Side-chain swaps in a nanobody against a putative Holospora hydrolase

The target, a putative hydrolase from Holospora: MNEKVCGSLKSIYAMKDYIFKASQKERARLILFHGYGANGENLAPCGEYLHQKNPNLSVIVPDGHECFEGSSDRTGRQWFSLSAFCESDLLSANGYVSTLQYAIERSARVVAKRFESYMCDSVPLILAGFSQGAALACHLGLLHMPCSAVLGFSGFYRIRTQPVYFPKFWLYHGAKDDVVPLKALEFTCQDFFAHHLSLEQWVDLDAAHNISIDGLNHASAFLERTLNRSTYTK

The starting nanobody, numbered sequentially: EVQLVESGGGVVQPGGSLRLSCAASGFTFSLYFMYWYRQAAGIERELIATIAPGGKTAYVDSVKGRFTISRDNSENTMYLQMNSLRAEDTGLYYCARSLYGLLFLDYWGQGTLVTVSS

In silico complex, binder last:
């Protein structure tokens, strides 16, 4: 698998992982996937906040493996393209969503390979993501990377393949989101309920397309409950 | 608040032209798929054309070659240039949006009327 190098001949962008190692006995590792056109550095403060609130949690905030297609800014990253579709996809009821699902699946295989050592470790894995990163985290947790929980921030995901794994889900959305409308959460939850997935949801009435401090506090509370219940099944 | 407001409809003779506009507000227009639909009296609303966030377009066969969809993201406006109009093009024309394609149309305009008659 080849990593892409973004940038001019004057500099070469190197992908980075921002890592916050547990300050107490490590009880879980959380991978936090950023949104379209962002990078690990942009989302690292959210990861650090979760780490500080949960001292037994290591948090990894990786850079997306693709250059951002929306600009020549060499620091922008993505996990999968939002524009890799053909004209016939535009006229069919499911055409774009199917193409998007294929792009997510290809990205998920790259990510699962990149972090495969975490799947063989006795320390539980948690996946989280913002926006397109939330869709990726959901897809990974259902089909590719066994984990204890998935936290989705401001995303949209439709289940098109029968789930293989059944982690606990926590989904956050801003009610004023003008990029991914609150209705997207409703569609996501419909699929999740239809597949009998364990799901909590939380809507920040004052937030837009962003992770609020209140959202991070609720996410931290969910993580604490999840870590403290590791000794019981179901 | 999301708004989609169509304009530019009117009465035109067969073979004539009209340009419709759809003014959008209250959302990040450049990220959305945009659609034109039309509805003749007593008939189901039908898709005519679509334009993706990146500018890719698609048309149903009945309008291909005669209609051109376009968008101006700086003005949050979508357009439909209609040439070589026919009586069968008469109807109420709607714009609609979706973040994720045809299954997820979540907002519609009120429509603008196009009448093609001699």
């Amino acid at each position: 698998m080849n990593e892409k190098v973004c940038g001019s001949l004057k500099s070469i962008y190197a992908m980075k992982d921002y890592i916050f190692k547990a300050s107490q006995k490590e009880r879980a590792r959380l991978i936090l996937f950023h949104g379209y056109g962002a990078n690990g550095e942009n989302l690292a403060p959210c990861g650090e906040y979760l780490h500080q609130k949960n001292p037994n949690l290591s948090v990894i905030v990786p850079d997306g493996h693709e250059c951002f297609e929306g600009s020549s800014d060499r620091t922008g990253r993505q996990w999968f393209s939002l524009s890799a579709f053909c004209e016939s996809d535009l006229l069919s009821a499911n055409g774009y969503v199917s193409t998007l699902q294929y792009a997510i699946e290809r990205s998920a295989r790259v990510v699962a390979k990149r972090f495969e050592s975490y799947m063989c470790d006795s320390v539980p894995l948690i996946l989280a993501g913002f926006s397109q990163g939330a869709a990726l985290a959901c897809h990974l947790g259902l089909l590719h990377m066994p984990c204890s929980a998935v936290l989705g921030f401001s995303g949209f995901y439709r289940i098109r393949t029968q789930p293989v794994y059944f982690p606990k889900f926590w989904l956050y959305h801003g009610a004023k989101d003008d990029v991914v409308p609150l209705k997207a959460l409703e569609f996501t939850c419909q699929d999740f309920f239809a597949h009998h997935l364990s799901l909590e949801q939380w809507v920040d009435l004052d937030a837009a397309h962003n992770i609020s401090i209140d959202g991070l506090n609720h996410a931290s509370a969910f993580l604490e409950r999840t870590l403290n219940r590791s000794t019981y099944t179901k | 608040e999301v708004q989609l407001v169509e304009s530019g409809g009117g009465v035109v003779q067969p073979g004539g032209s009209l340009r419709l506009s759809c003014a959008a507000s209250g959302f990040t227009f450049s990220l959305y798929f945009m659609y034109w639909y039309r509805q003749a009296a007593g008939i189901e609303r039908e898709l005519i054309a679509t334009i993706a966030p990146g500018g890719k377009t698609a048309y149903v066969d009945s309008v291909k070659g005669r209609f051109t969809i376009s968008r101006d993201n700086s003005e949050n406006t979508m357009y439909l240039q209609m040439n070589s109009l026919r009586a069968e093009d008469t109807g109420l024309y709607y714009c609609a949006r979706s973040l994720y394609g045809l299954l997820f149309l979540d907002y519609w305009g009120q429509g603008t009327l196009v009448t093609v008659s001699s």

All structures and binding outcomes here were predicted computationally, not measured in an experiment.

1. With T to R at position 57, the binder's predicted grip neither tightened nor loosened. Both side chains at this CDR2 position only grazed target E87 and L90, and arginine formed no salt bridge with the glutamate. The starting design remained the reference.

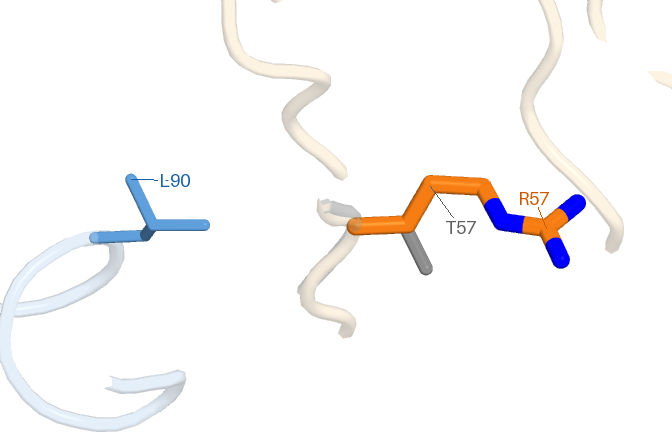
T to R at position 57 near target L90, with the old side chain gray, the new one orange and the target blue. In every panel, a dashed line is a polar contact in that particular model; the description keeps to bonds found in a majority of the models.

2. Changing L to P at position 102 was predicted to strengthen binding. This CDR3 residue kept target S92 and A93 and traded L91 for L90 and Y96. The pose shifted: binder L31 moved from target V179 to F68 and G70, binder F33 reached target L82, and binder T28 lost a backbone hydrogen bond to target D178. The gain may have reflected this wider resettling. The variant became the reference.

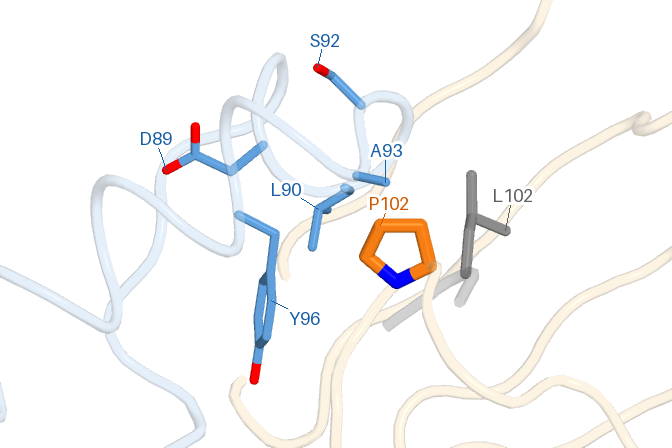
L to P at position 102 near target L90, S92, A93 and Y96, with the old binder overlaid on the new pose.

3. When L to F at position 99 was tried, modelled binding held steady. The ring met the same target residues as leucine, Y36, L82 and V179, while contacts elsewhere lapsed, including binder F33 against target L82. The reference stood.

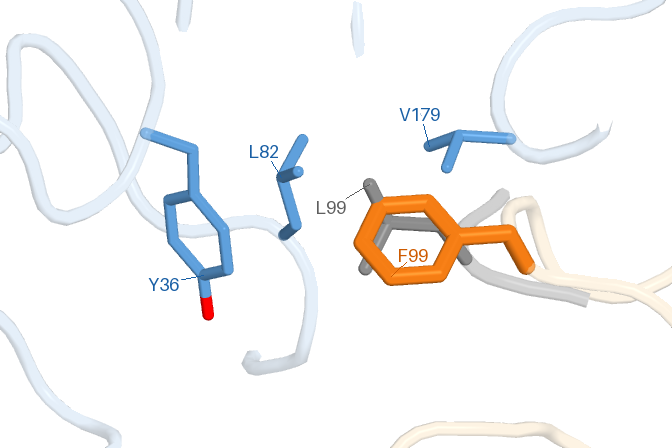
L to F at position 99 beside target Y36, L82 and V179.

4. Swapping P to I at position 102 left predicted binding much like the reference's. Isoleucine lay against target L91, S92 and A93, just as the less favored leucine had, so these contacts alone did not explain the position's preferences. Proline stayed.

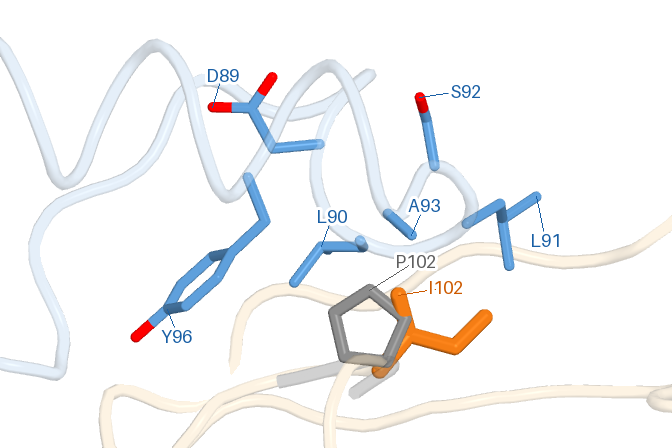
P to I at position 102 near target L90, L91, S92, A93 and Y96.

5. The variant with Y to W at position 32 showed essentially unchanged computed binding. In CDR1, tryptophan rested on target V179, which tyrosine had only brushed. Fuller contact from a bulkier ring was apparently not enough, and the swap was set aside.

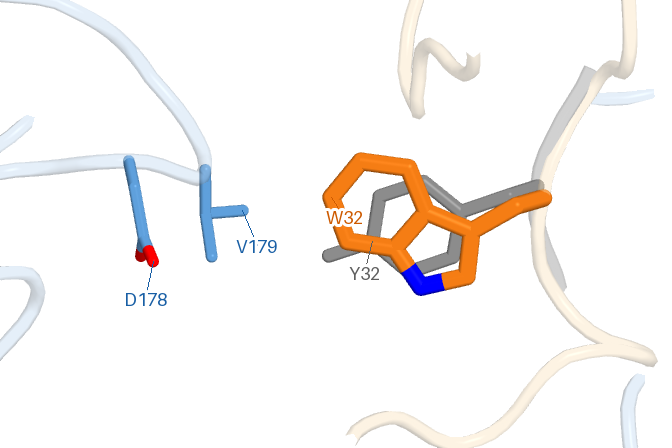
Y to W at position 32 beside target D178 and V179.

6. With R to L at position 97, the modelled grip stayed about the same. Arginine had hydrogen-bonded to the backbone of target D178, whereas leucine made no lasting contact. Target K183 gained packing from binder F104 and a salt bridge with binder D106, perhaps offsetting the loss. Arginine was retained.

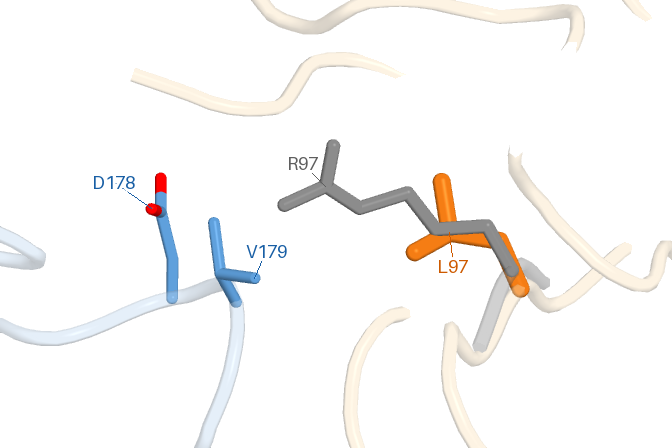
R to L at position 97 near target D178 and V179.

7. Changing F to I at position 104 was predicted to weaken binding. Isoleucine still touched target F156, P181, A184 and F187, but a smaller, branched side chain probably covered this partly aromatic patch less well than a flat ring. Binder L99 also lost target Y36. The reference kept phenylalanine.

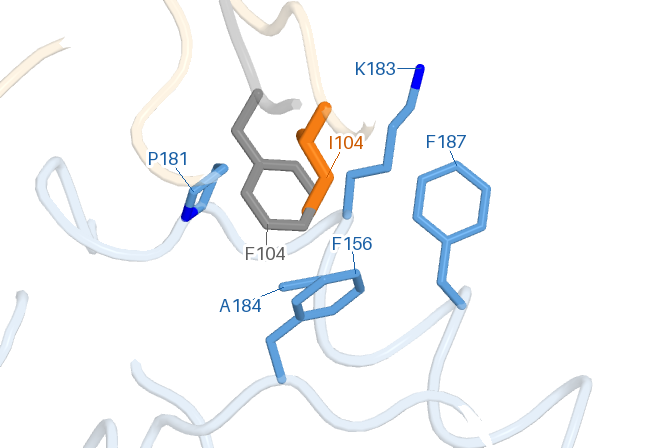
F to I at position 104 among target F156, P181, A184 and F187.

8. When F to V at position 104 was tried, modelled binding dropped sharply. The binder could no longer be placed reliably, leaving no new contacts to interpret. Valine is smaller still than isoleucine, which suggested that the patch around target F156 and F187 needed hydrophobic bulk. The swap was discarded.

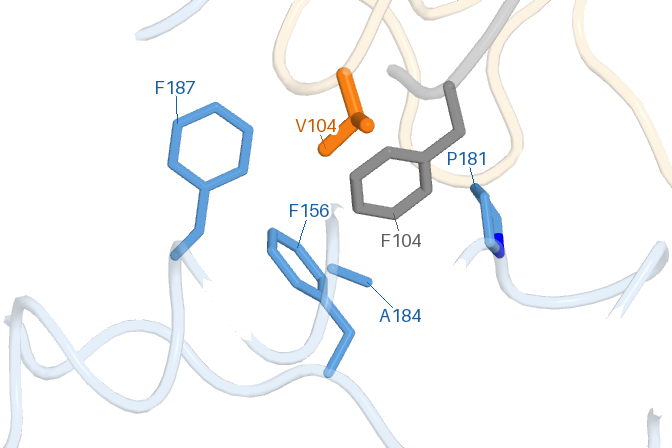
F to V at position 104 with target F156, P181, A184 and F187.

9. Swapping Y to R at position 32 gave a weaker predicted binder. Arginine added hydrogen bonds to the backbone of target D178 and V179, but binder L31 lost target F68 and G70, and binder F33 lost target L82. The new bonds may not have repaid that packing or the cost of placing a charge beside valine. The reference was unchanged.

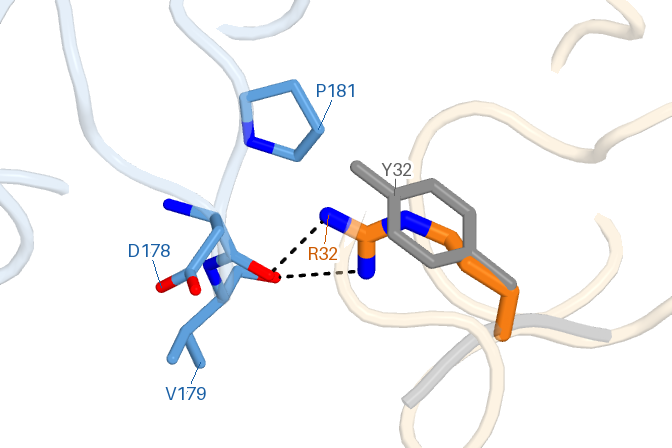
Y to R at position 32 near target D178, V179 and P181, with the old binder overlaid on the new pose.

10. The variant with Y to F at position 32 showed improved computed binding and became the reference. Without its hydroxyl, the ring settled against target V179. Tryptophan had made that contact without benefit, so a compact, wholly nonpolar ring seemed to matter. Elsewhere, binder V2 reached target D178, binder L31 exchanged target G70 for Y36, and binder K64 formed a salt bridge with target E87.

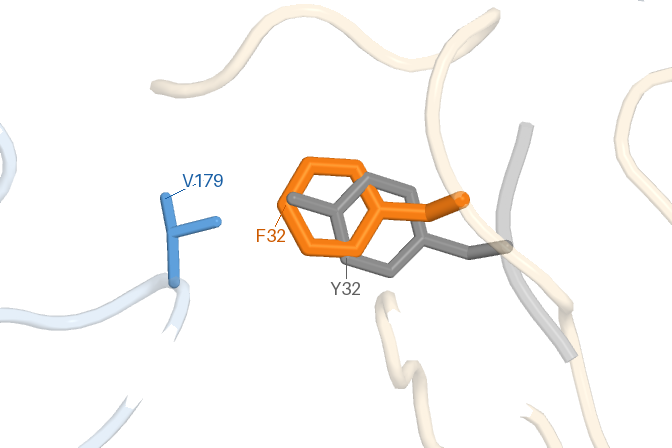
Y to F at position 32 beside target V179.

11. With Y to F at position 100, the predicted grip loosened. This CDR3 ring kept target Y96, F156 and V180 but lost target L82 and L100. No hydrogen bond to the target had been seen for the hydroxyl, so its value may have been extra reach. Tyrosine stayed.

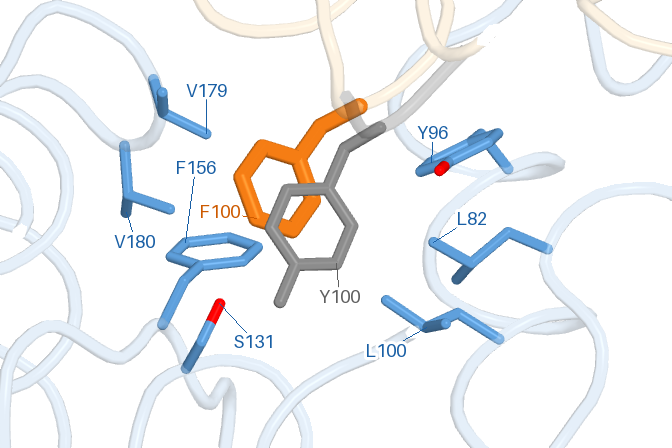
Y to F at position 100 among target L82, Y96, L100, F156 and V180.

12. Changing L to F at position 99, now with binder F32 present, was predicted to strengthen binding. The ring kept target Y36, L82 and V179 and added V180, plausibly filling this hydrophobic site more fully. The same swap had been neutral in trial 3, suggesting that its value depended on binder position 32. This variant became the reference.

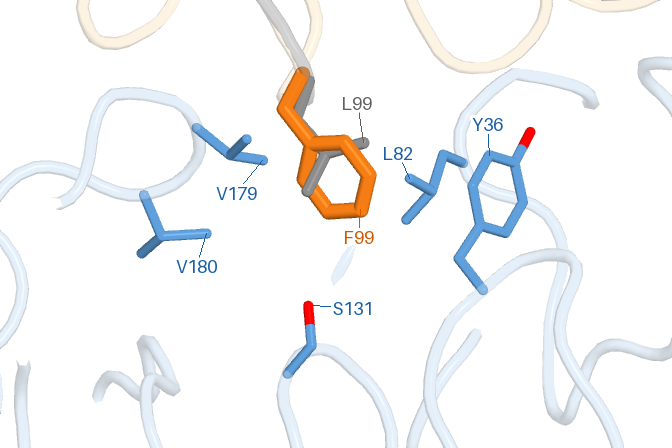
L to F at position 99 among target Y36, L82, V179 and V180.

13. When L to A at position 103 was tried, modelled binding fell. Leucine had nestled against target A93, Y96, V97 and F156. Alanine's methyl group only skimmed A93 and V97, probably leaving that nonpolar surface poorly covered. Leucine was kept.

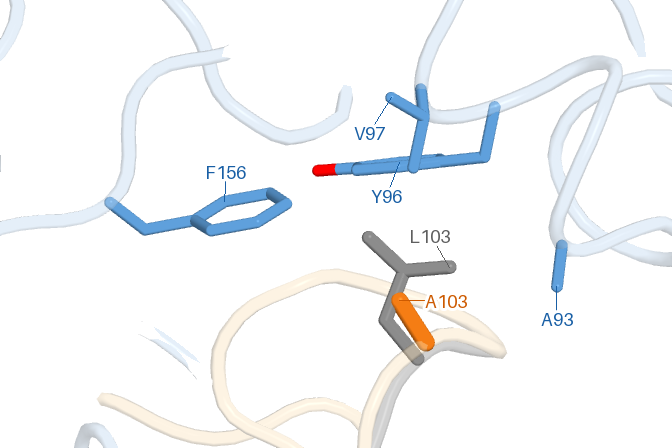
L to A at position 103 near target A93, Y96, V97 and F156.

14. Swapping Y to V at position 100 gave a much weaker predicted binder. Valine held target F156 and V180 but lost target L82, Y96 and L100, and binder Y35 lost its hydrogen bond to the backbone of target L90. As in trial 11, shortening this side chain seemed costly, and the swap was dropped.

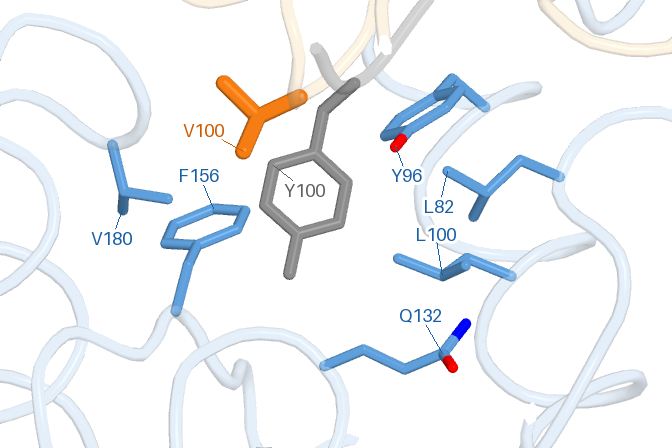
Y to V at position 100 among target L82, Y96, L100, F156 and V180.

15. The variant with A to I at position 58 showed about the same computed binding. This CDR2 residue kept target E87 and L90 and exchanged L91 for F85, while binder Y35 again lost its hydrogen bond. The added bulk appeared merely to redistribute contacts, and alanine stayed.

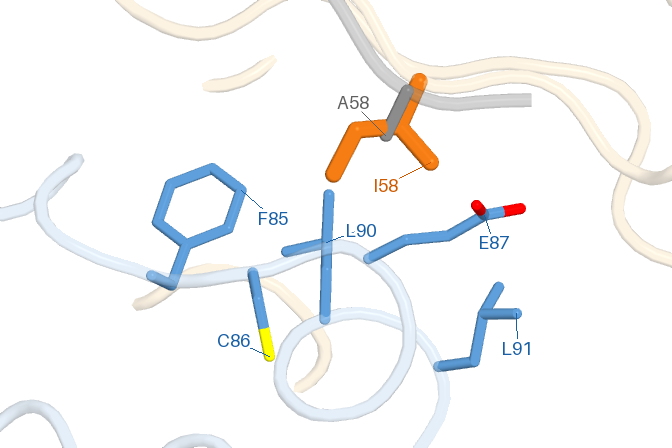
A to I at position 58 near target F85, E87, L90 and L91.

The best design came from trial 12 and was predicted to bind far better than the start. It combined Y to F at position 32, L to F at position 99 and L to P at position 102.

Its sequence: EVQLVESGGGVVQPGGSLRLSCAASGFTFSLFFMYWYRQAAGIERELIATIAPGGKTAYVDSVKGRFTISRDNSENTMYLQMNSLRAEDTGLYYCARSFYGPLFLDYWGQGTLVTVSS

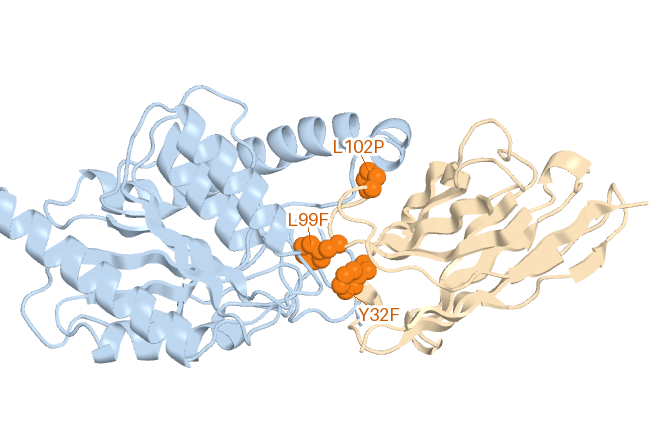
The final complex, with the target pale blue, the binder pale orange and the side chains that differ from the start as orange spheres.

Against this target, the predictions favored hydrophobic packing led by the binder's CDR3: phenylalanine at 99 against target Y36, L82, V179 and V180; tyrosine at 100 reaching target L82 and L100; leucine at 103 against the target helix bearing Y96 and V97; and phenylalanine at 104 beside target F156 and F187. At binder position 102, they preferred proline to leucine, with isoleucine about as good. In CDR1, they favored phenylalanine at 32 against target V179, and the ring at 99 helped only in its company. Binder positions 57, 58 and 97 tolerated the swaps tried without gaining from them. The predictions argued against arginine at 32, removing the hydroxyl at 100, and shrinking the side chains at 100, 103 or 104.